Substitutions in a nanobody designed against a DUF503 domain-containing protein

The target was a DUF503 domain-containing protein from Planctomycetota.

Target sequence: MVLAILQFELLIPGAESLKDKRRVVNSLKDRLHREHQVSVAEVGLLDTPHAARMALALVTNDGRRAGQTLDRITTRLRALNEAELGDCSREILHDPKGEDSAPGPDGPDRSLDSEMLRRALDESEDAA

Starting nanobody, numbered sequentially along the chain: EVQLVESGGGLVQAGGSLRLSCVASGIIISKNLVAWYRQPPGNERDWVATIVFDIPLYADSVKGRFTVSRDNAKNTLYLQMNSLEPEDTATYYCWDYESKIWGQGTLVTVSS

Folding the sequences together gives this model.
């Protein structure tokens, strides 16, 4: 099992209300779910009509496929009509049993440490 | 010191339900990535479910039957298991990705 997480900011200059933002965000969630089988949530900037901090997550059996899927999603996000992609960050986590084994010659390096994910989760509360 | 303590396991007939609890100390459930794993008798530990922010994720074998959730006030991760099958027989563990700590596990036995 490989868990892939992408966090990103959207700029939505045409949104003048939270209702306008919700329409754009919900449309994007539906599209990403259909096209990539990912679950998407708004995780920050909840009271800001013209911006959203978003997160998505997916599970796969292959770290290379996880990275390729995140790359395809990022390309889709850069091509949006009603929103502009801001900052992105990604995290790929492997099963603990992979951590108990020495890496093979072409085995994946241990992915990002959990400290980066914990900081991302802290930001999801939008403590600002 | 990080501790994860699972409870709620037991013997149940096929088609039955159980709710597992994973009580955390030394970490905050809402600020850490904590997952459910299970180890069937004589087999390796397999991932079952995780919740990322408000996004629940499931292994294909449990989708539609299991629900992961958390209660931040109780610092507890839950696994609601419905429509249990004999293949669900395993010791169920919590895992925290940051601290790399396992719980002690809770045994679930599903009889025919």

All structures and binding outcomes here are computed predictions, and none comes from an experiment.

The first variant carried F53->Y in CDR2 with Y97->A and K100->F in CDR3, and ranked far lower than the starting nanobody. Binder F53 had packed against target Q7, V43, A55, A120 and L121, a mostly nonpolar pocket between strands and a helix, while Y97 had touched target L93. Adding a hydroxyl to one ring and deleting the other may have outweighed relieving the like-charge pairing of K100 with target R110, but no reliable complex emerged to show this.

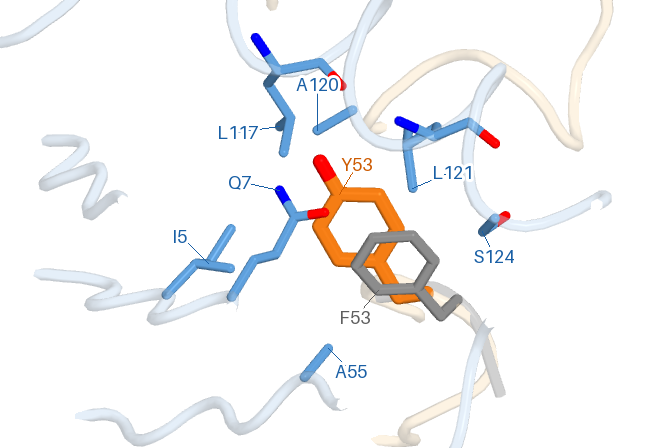
F53->Y is overlaid on the parent pose near target Q7, A55 and L121, with the old side chain gray, the new one orange and target residues blue. Here and below, any dashes link polar atoms that lie close in one sampled model; the text follows the consensus of the predictions, so the two can differ.

F53->L, P56->E, Y97->K and E98->K together were predicted to be strongly deleterious. The binding mode was uncertain. Leucine offers the pocket less surface than phenylalanine, and K98 put a positive charge where the binder had formed a salt bridge with target R118.

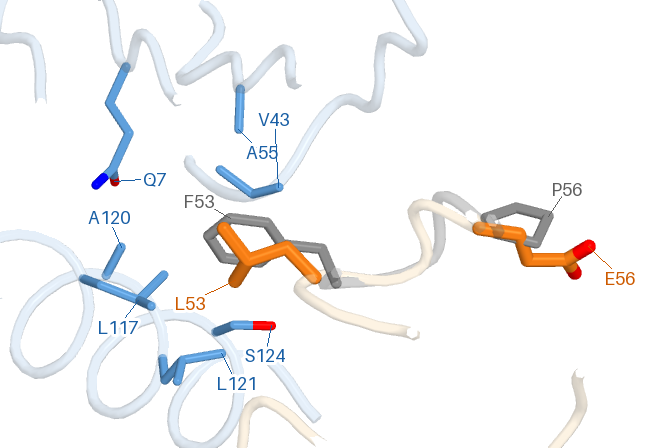
F53->L and P56->E are shown with target Q7, V43, A55 and L121.

Pairing P56->E with E98->F scored above the starting nanobody, and this variant became the parent sequence. Binder F98 gave up the salt bridge but packed against target L117, R118 and L121, suggesting that this helix face suits a nonpolar partner. E56 only grazed target S39, so F98 is the likelier contributor, although neither was tested alone.

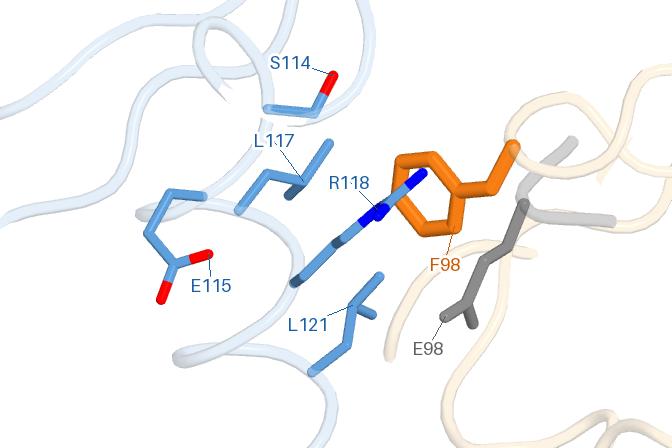
E98->F is shown with target L117, R118 and L121.

The predicted effect of S30->W, F53->V and W95->R was strongly negative. With no dependable pose, only the old contacts offer a clue: valine is much smaller than the ring that had occupied the pocket, and arginine replaced the binder's aromatic surface against target P96.

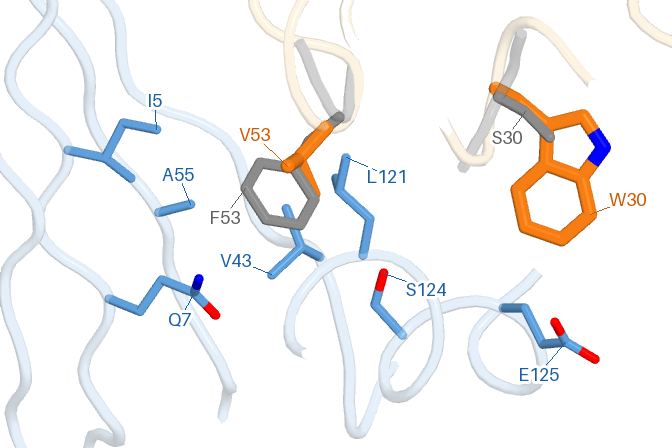
F53->V and S30->W are shown with target V43, A55, L121 and S124.

A variant with V52->T, D54->E and Y97->F ranked far below the parent sequence and could not be placed with confidence. Binder V52 had lightly touched target I5, A57 and L121, nonpolar surroundings for a threonine hydroxyl. All three substitutions were conservative, however, and the contacts do not explain so large a drop.

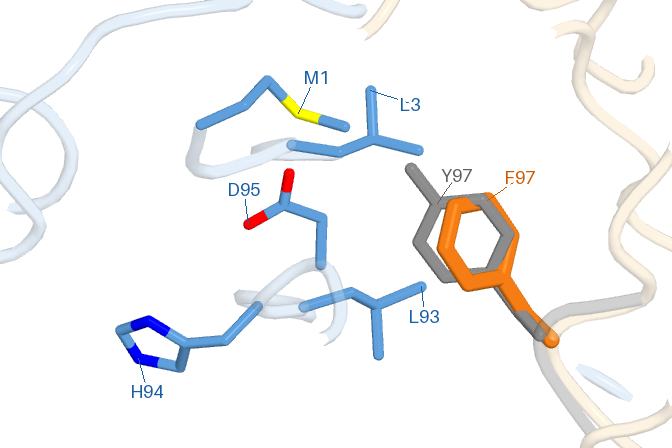
Y97->F is overlaid on the parent pose near target L3, L93 and H94.

I29->L, S30->I, F53->D and I55->L scored far below the parent sequence. No convincing complex was obtained. Aspartate would be costly to bury in the pocket, and leucine changed the branching of binder I55, which had lain along target S39 to A41 and A55 to A57.

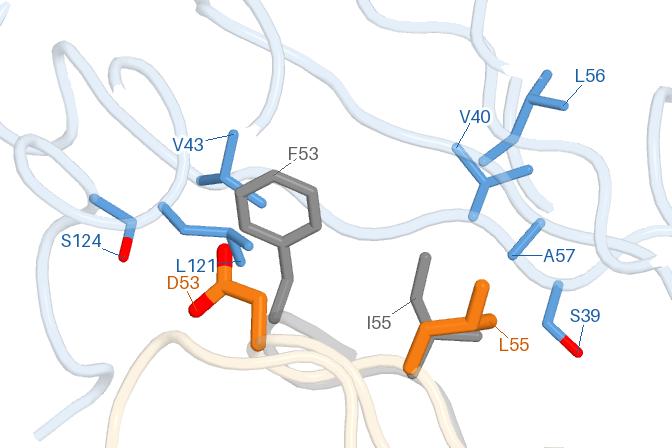
F53->D and I55->L are overlaid on the parent pose near target S39, V43, A57 and L121.

Combining N32->Y, F53->L and K100->R was predicted to be highly deleterious. The pose was again unresolved. Binder N32 had only brushed target L121 and K100->R kept the charge, so suspicion falls on the loss of the F53 ring, though added bulk at 32 may also have mattered.

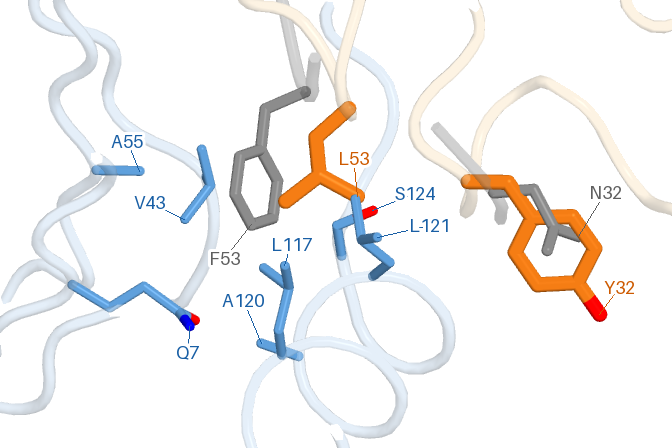
F53->L and N32->Y are overlaid on the parent pose near target V43, A55, L117 and L121.

With S30->Y, F53->K and W95->Y, the nanobody ranked much lower and lacked a well-defined binding mode. Lysine brought a charge to the largely nonpolar pocket, while tyrosine offered target P96 a smaller ring than binder W95 had.

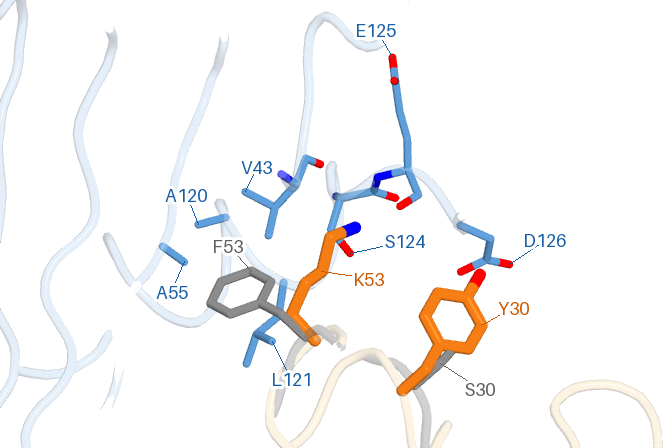
F53->K and S30->Y are overlaid on the parent pose near target V43, L121 and S124.

I29->V, L33->I, V34->I and D54->E were predicted to be beneficial as a set, and all four entered the parent sequence. Binder residue 33 moved its packing from target L3 to L121. The longer E54 formed a hydrogen bond with the backbone of target A127, despite approaching the like charge of target D126. V29 and I34 made no lasting target contact, so any contribution from them was presumably indirect.

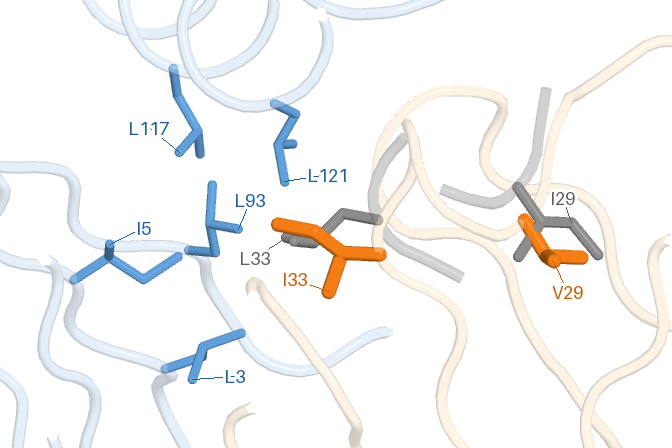
L33->I and I29->V are shown with target L3, L117 and L121.

The variant carrying N32->W, V52->I, W95->A and K100->H ranked lower than the new parent sequence. Binder W32 packed against target R118, I52 against target I5, and H100 formed a hydrogen bond with the backbone of target P96. A95, however, scarcely reached that proline, and losing the tryptophan's broad surface may have outweighed the gains.

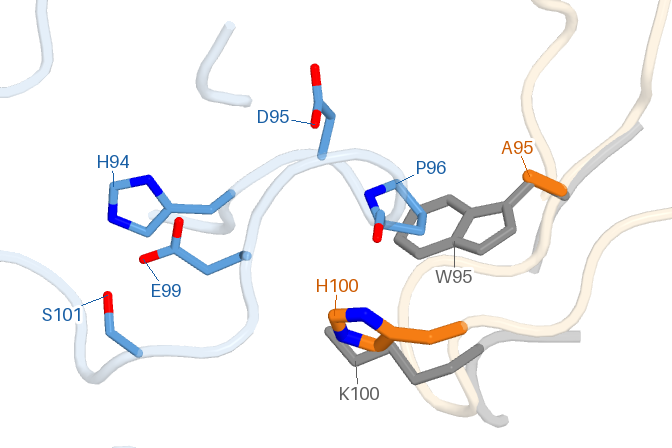
K100->H and W95->A are shown with target H94, D95 and P96.

I33->Y, E54->L, W95->L and Y97->F had a negative predicted effect. Binder Y33 left target L121 for L3, I5, L93 and L117 and formed a hydrogen bond with target E91, while F97 added target H94 and D95 to its contacts. L54 lost the backbone hydrogen bond, and L95 met target D95 and P96 without an aromatic ring. These changes may have cost more than the extra packing supplied, but the contacts give no clear explanation.

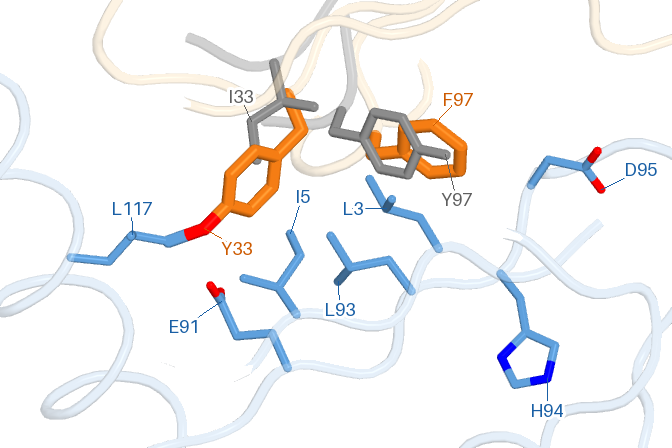
I33->Y and Y97->F are shown with target L3, I5, E91, L93 and H94.

Introducing V52->D, Y97->V and S99->P scored far below the parent sequence and left the complex poorly defined. Possible causes were a charge at binder 52 beside target I5 and A57, the loss of the ring against target L3 and L93, and a proline constraining CDR3.

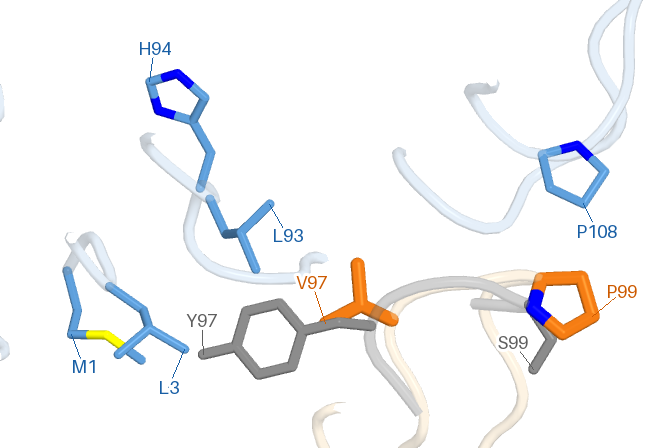
Y97->V and S99->P are overlaid on the parent pose near target M1, L3 and L93.

I33->L, E54->G, Y97->K and F98->K were predicted to be strongly deleterious. The nanobody adopted a different pose, around target P13, N81 and E82, with binder K97 forming a salt bridge to target E84. The two lysines were probably poor replacements for rings that had covered target L3, L93, L117 and L121.

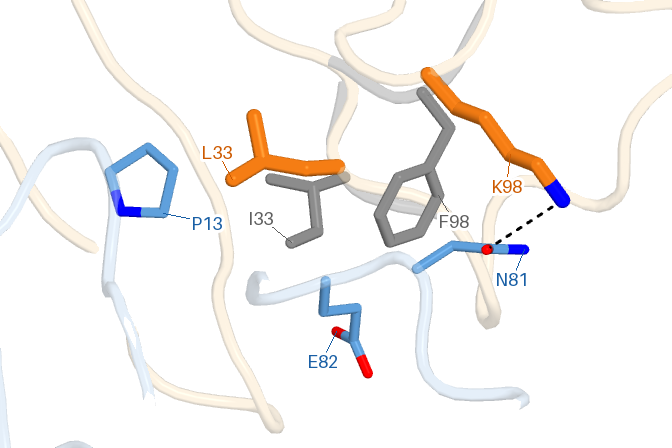
I33->L and F98->K are shown with target P13, N81 and E82, with the parent binder overlaid on the new pose.

K31->E, Y97->W and F98->L ranked higher and were carried into the parent sequence. Where tyrosine had touched target L3 and L93, the larger W97 also reached target M1, V2, H94 and D95. Binder L98 kept target L117 and R118 and traded L121 for L93, and N32 gained a hydrogen bond to target R118. The broader packing plausibly drove the gain, since E31 placed a like charge beside target D122, but the three were not separated.

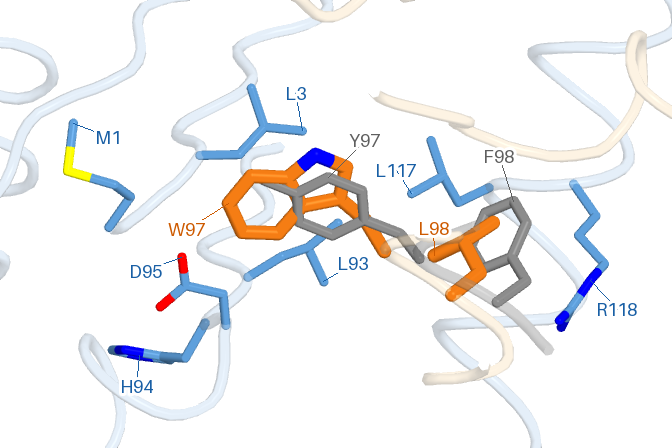
Y97->W and F98->L are shown with target M1, L3, L93, H94, L117 and R118.

The predicted effect of E31->D, N32->D and F53->D was large and negative. Binder D31 and D32 made no stable contacts, losing the packing against target D122 and the hydrogen bond to target R118. D53 retained only target V43, consistent with a short, charged side chain being unable to fill the pocket.

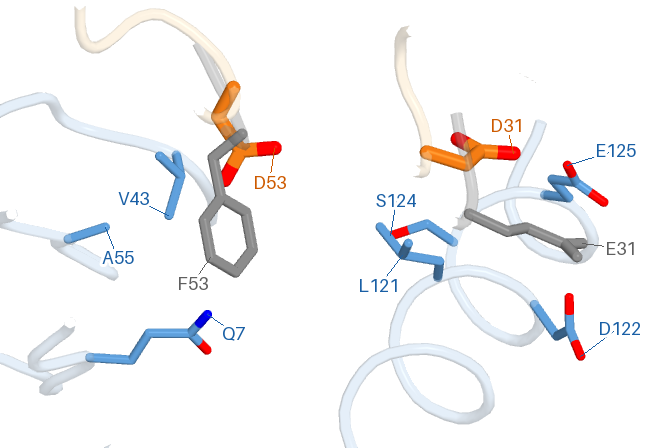
F53->D and E31->D are shown with target V43, A55, L121 and D122.

A variant with S30->W, V52->P, E54->Q and L98->P ranked far lower. Binder W30 touched target L121 but lost the backbone and side-chain hydrogen bonds that serine had made with target D122, and P98 lost hold of the target. P52 still met target I5 and Q54 removed a like-charge pairing, so the losses at 30 and 98 are the more evident suspects.

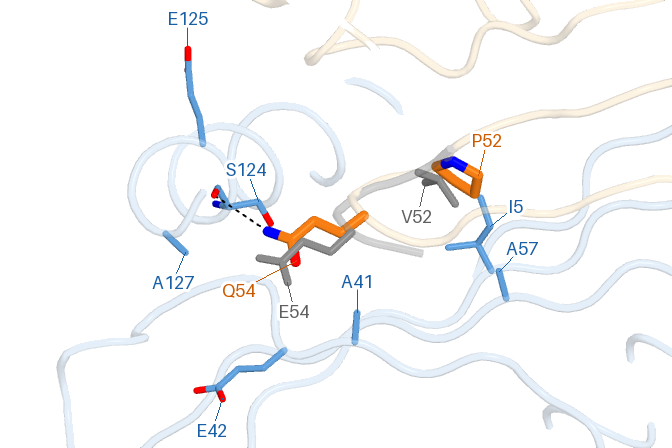
E54->Q and V52->P are shown with target I5, A57 and S124.

N32->D, F53->Y and I55->V scored well below the parent sequence, by a large margin. Binder Y53 formed a hydrogen bond with target Q7 but no longer packed against target A120, L121 or S124, suggesting that the polar contact was a poor trade for the helix side of the pocket. D32 again lost target R118, whereas V55 kept most of its strand contacts.

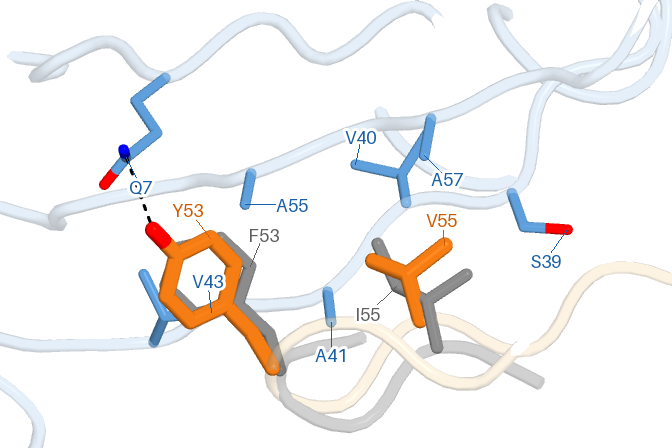
F53->Y and I55->V are shown with target Q7, S39, V43, A55 and A57.

Together, F53->I, L57->T and L98->I were predicted to be highly deleterious. Each position lost packing: binder I53 kept only target V43 and L121, T57 only target A57, and I98 only target R118. Shape appears to matter as well as hydrophobicity, since isoleucine did not reproduce the contacts of leucine at 98.

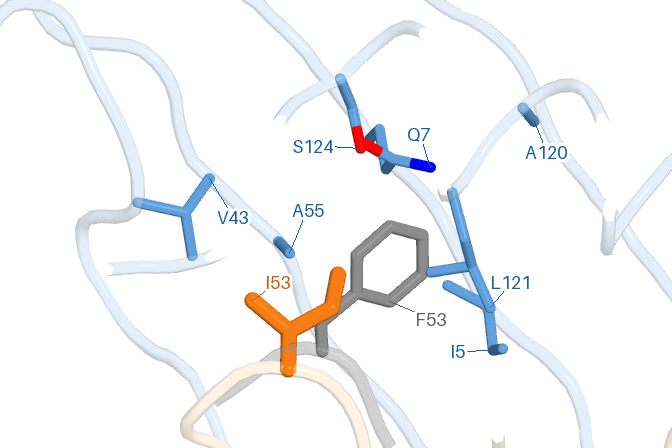
F53->I is shown with target Q7, V43, A55, A120 and L121.

N32->R, W97->Y and L98->N ranked far lower than the parent sequence. The pose shifted, binder Y97 touched only target L3 and L93, and polar N98 made no persistent contact. R32 lost the hydrogen bond to target R118, whose positive charge may have repelled it.

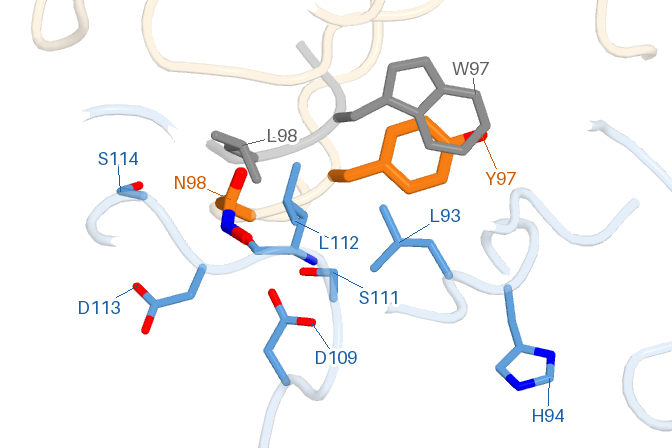
W97->Y and L98->N are shown with target L93, H94 and L112.

The best design overall was the variant that introduced K31->E, Y97->W and F98->L. It ranked far above the starting nanobody, with a confidently predicted interface, and differed from it by I29->V, K31->E, L33->I, V34->I, D54->E, P56->E, Y97->W and E98->L.

Final sequence: EVQLVESGGGLVQAGGSLRLSCVASGIIVSENIIAWYRQPPGNERDWVATIVFEIELYADSVKGRFTVSRDNAKNTLYLQMNSLEPEDTATYYCWDWLSKIWGQGTLVTVSS

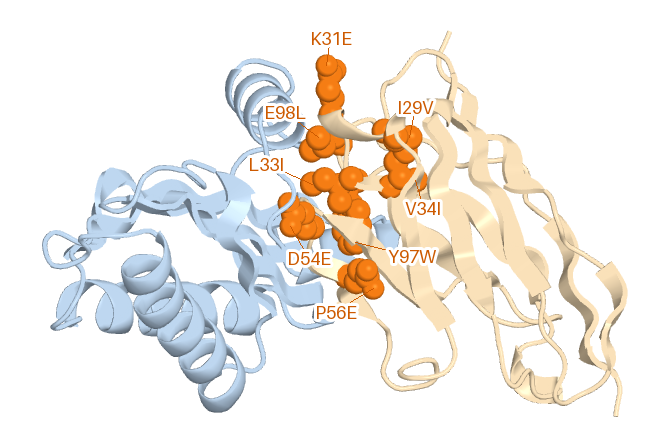
The final complex is shown with the target pale blue, the binder pale orange and the side chains that differ from the start as orange spheres.

The predictions favored nonpolar coverage of the target's strands and the helix carrying L117 and L121, although every substitution was tested alongside others. Phenylalanine was preferred at binder 53, in the pocket around target V43, A55 and L121, and every variant replacing it ranked far lower. Binder V52, I55 and L57 extended this packing across the strands, and I33 met target L3 and L121. In CDR3, the favored side chains were tryptophan at 95 against target P96, tryptophan at 97 across the target's N terminus and L93 to D95, and leucine at 98 against target L93, L117 and R118, where phenylalanine was also accommodated.

Small polar residues at binder S30 and N32 supplied predicted hydrogen bonds to target D122 and R118. The framework, never varied, contributed Y37 against target D95, salt bridges from E44 and D46 to target K97, W47 against target M1 and V59, and W102 against target P96. The predictions argued against charges at binder 52 and 53, lysine at 97 or 98, smaller side chains at 95 and 97, and bulky replacements at 30 and 32. Added contacts did not ensure a higher rank when the existing aromatic packing was given up.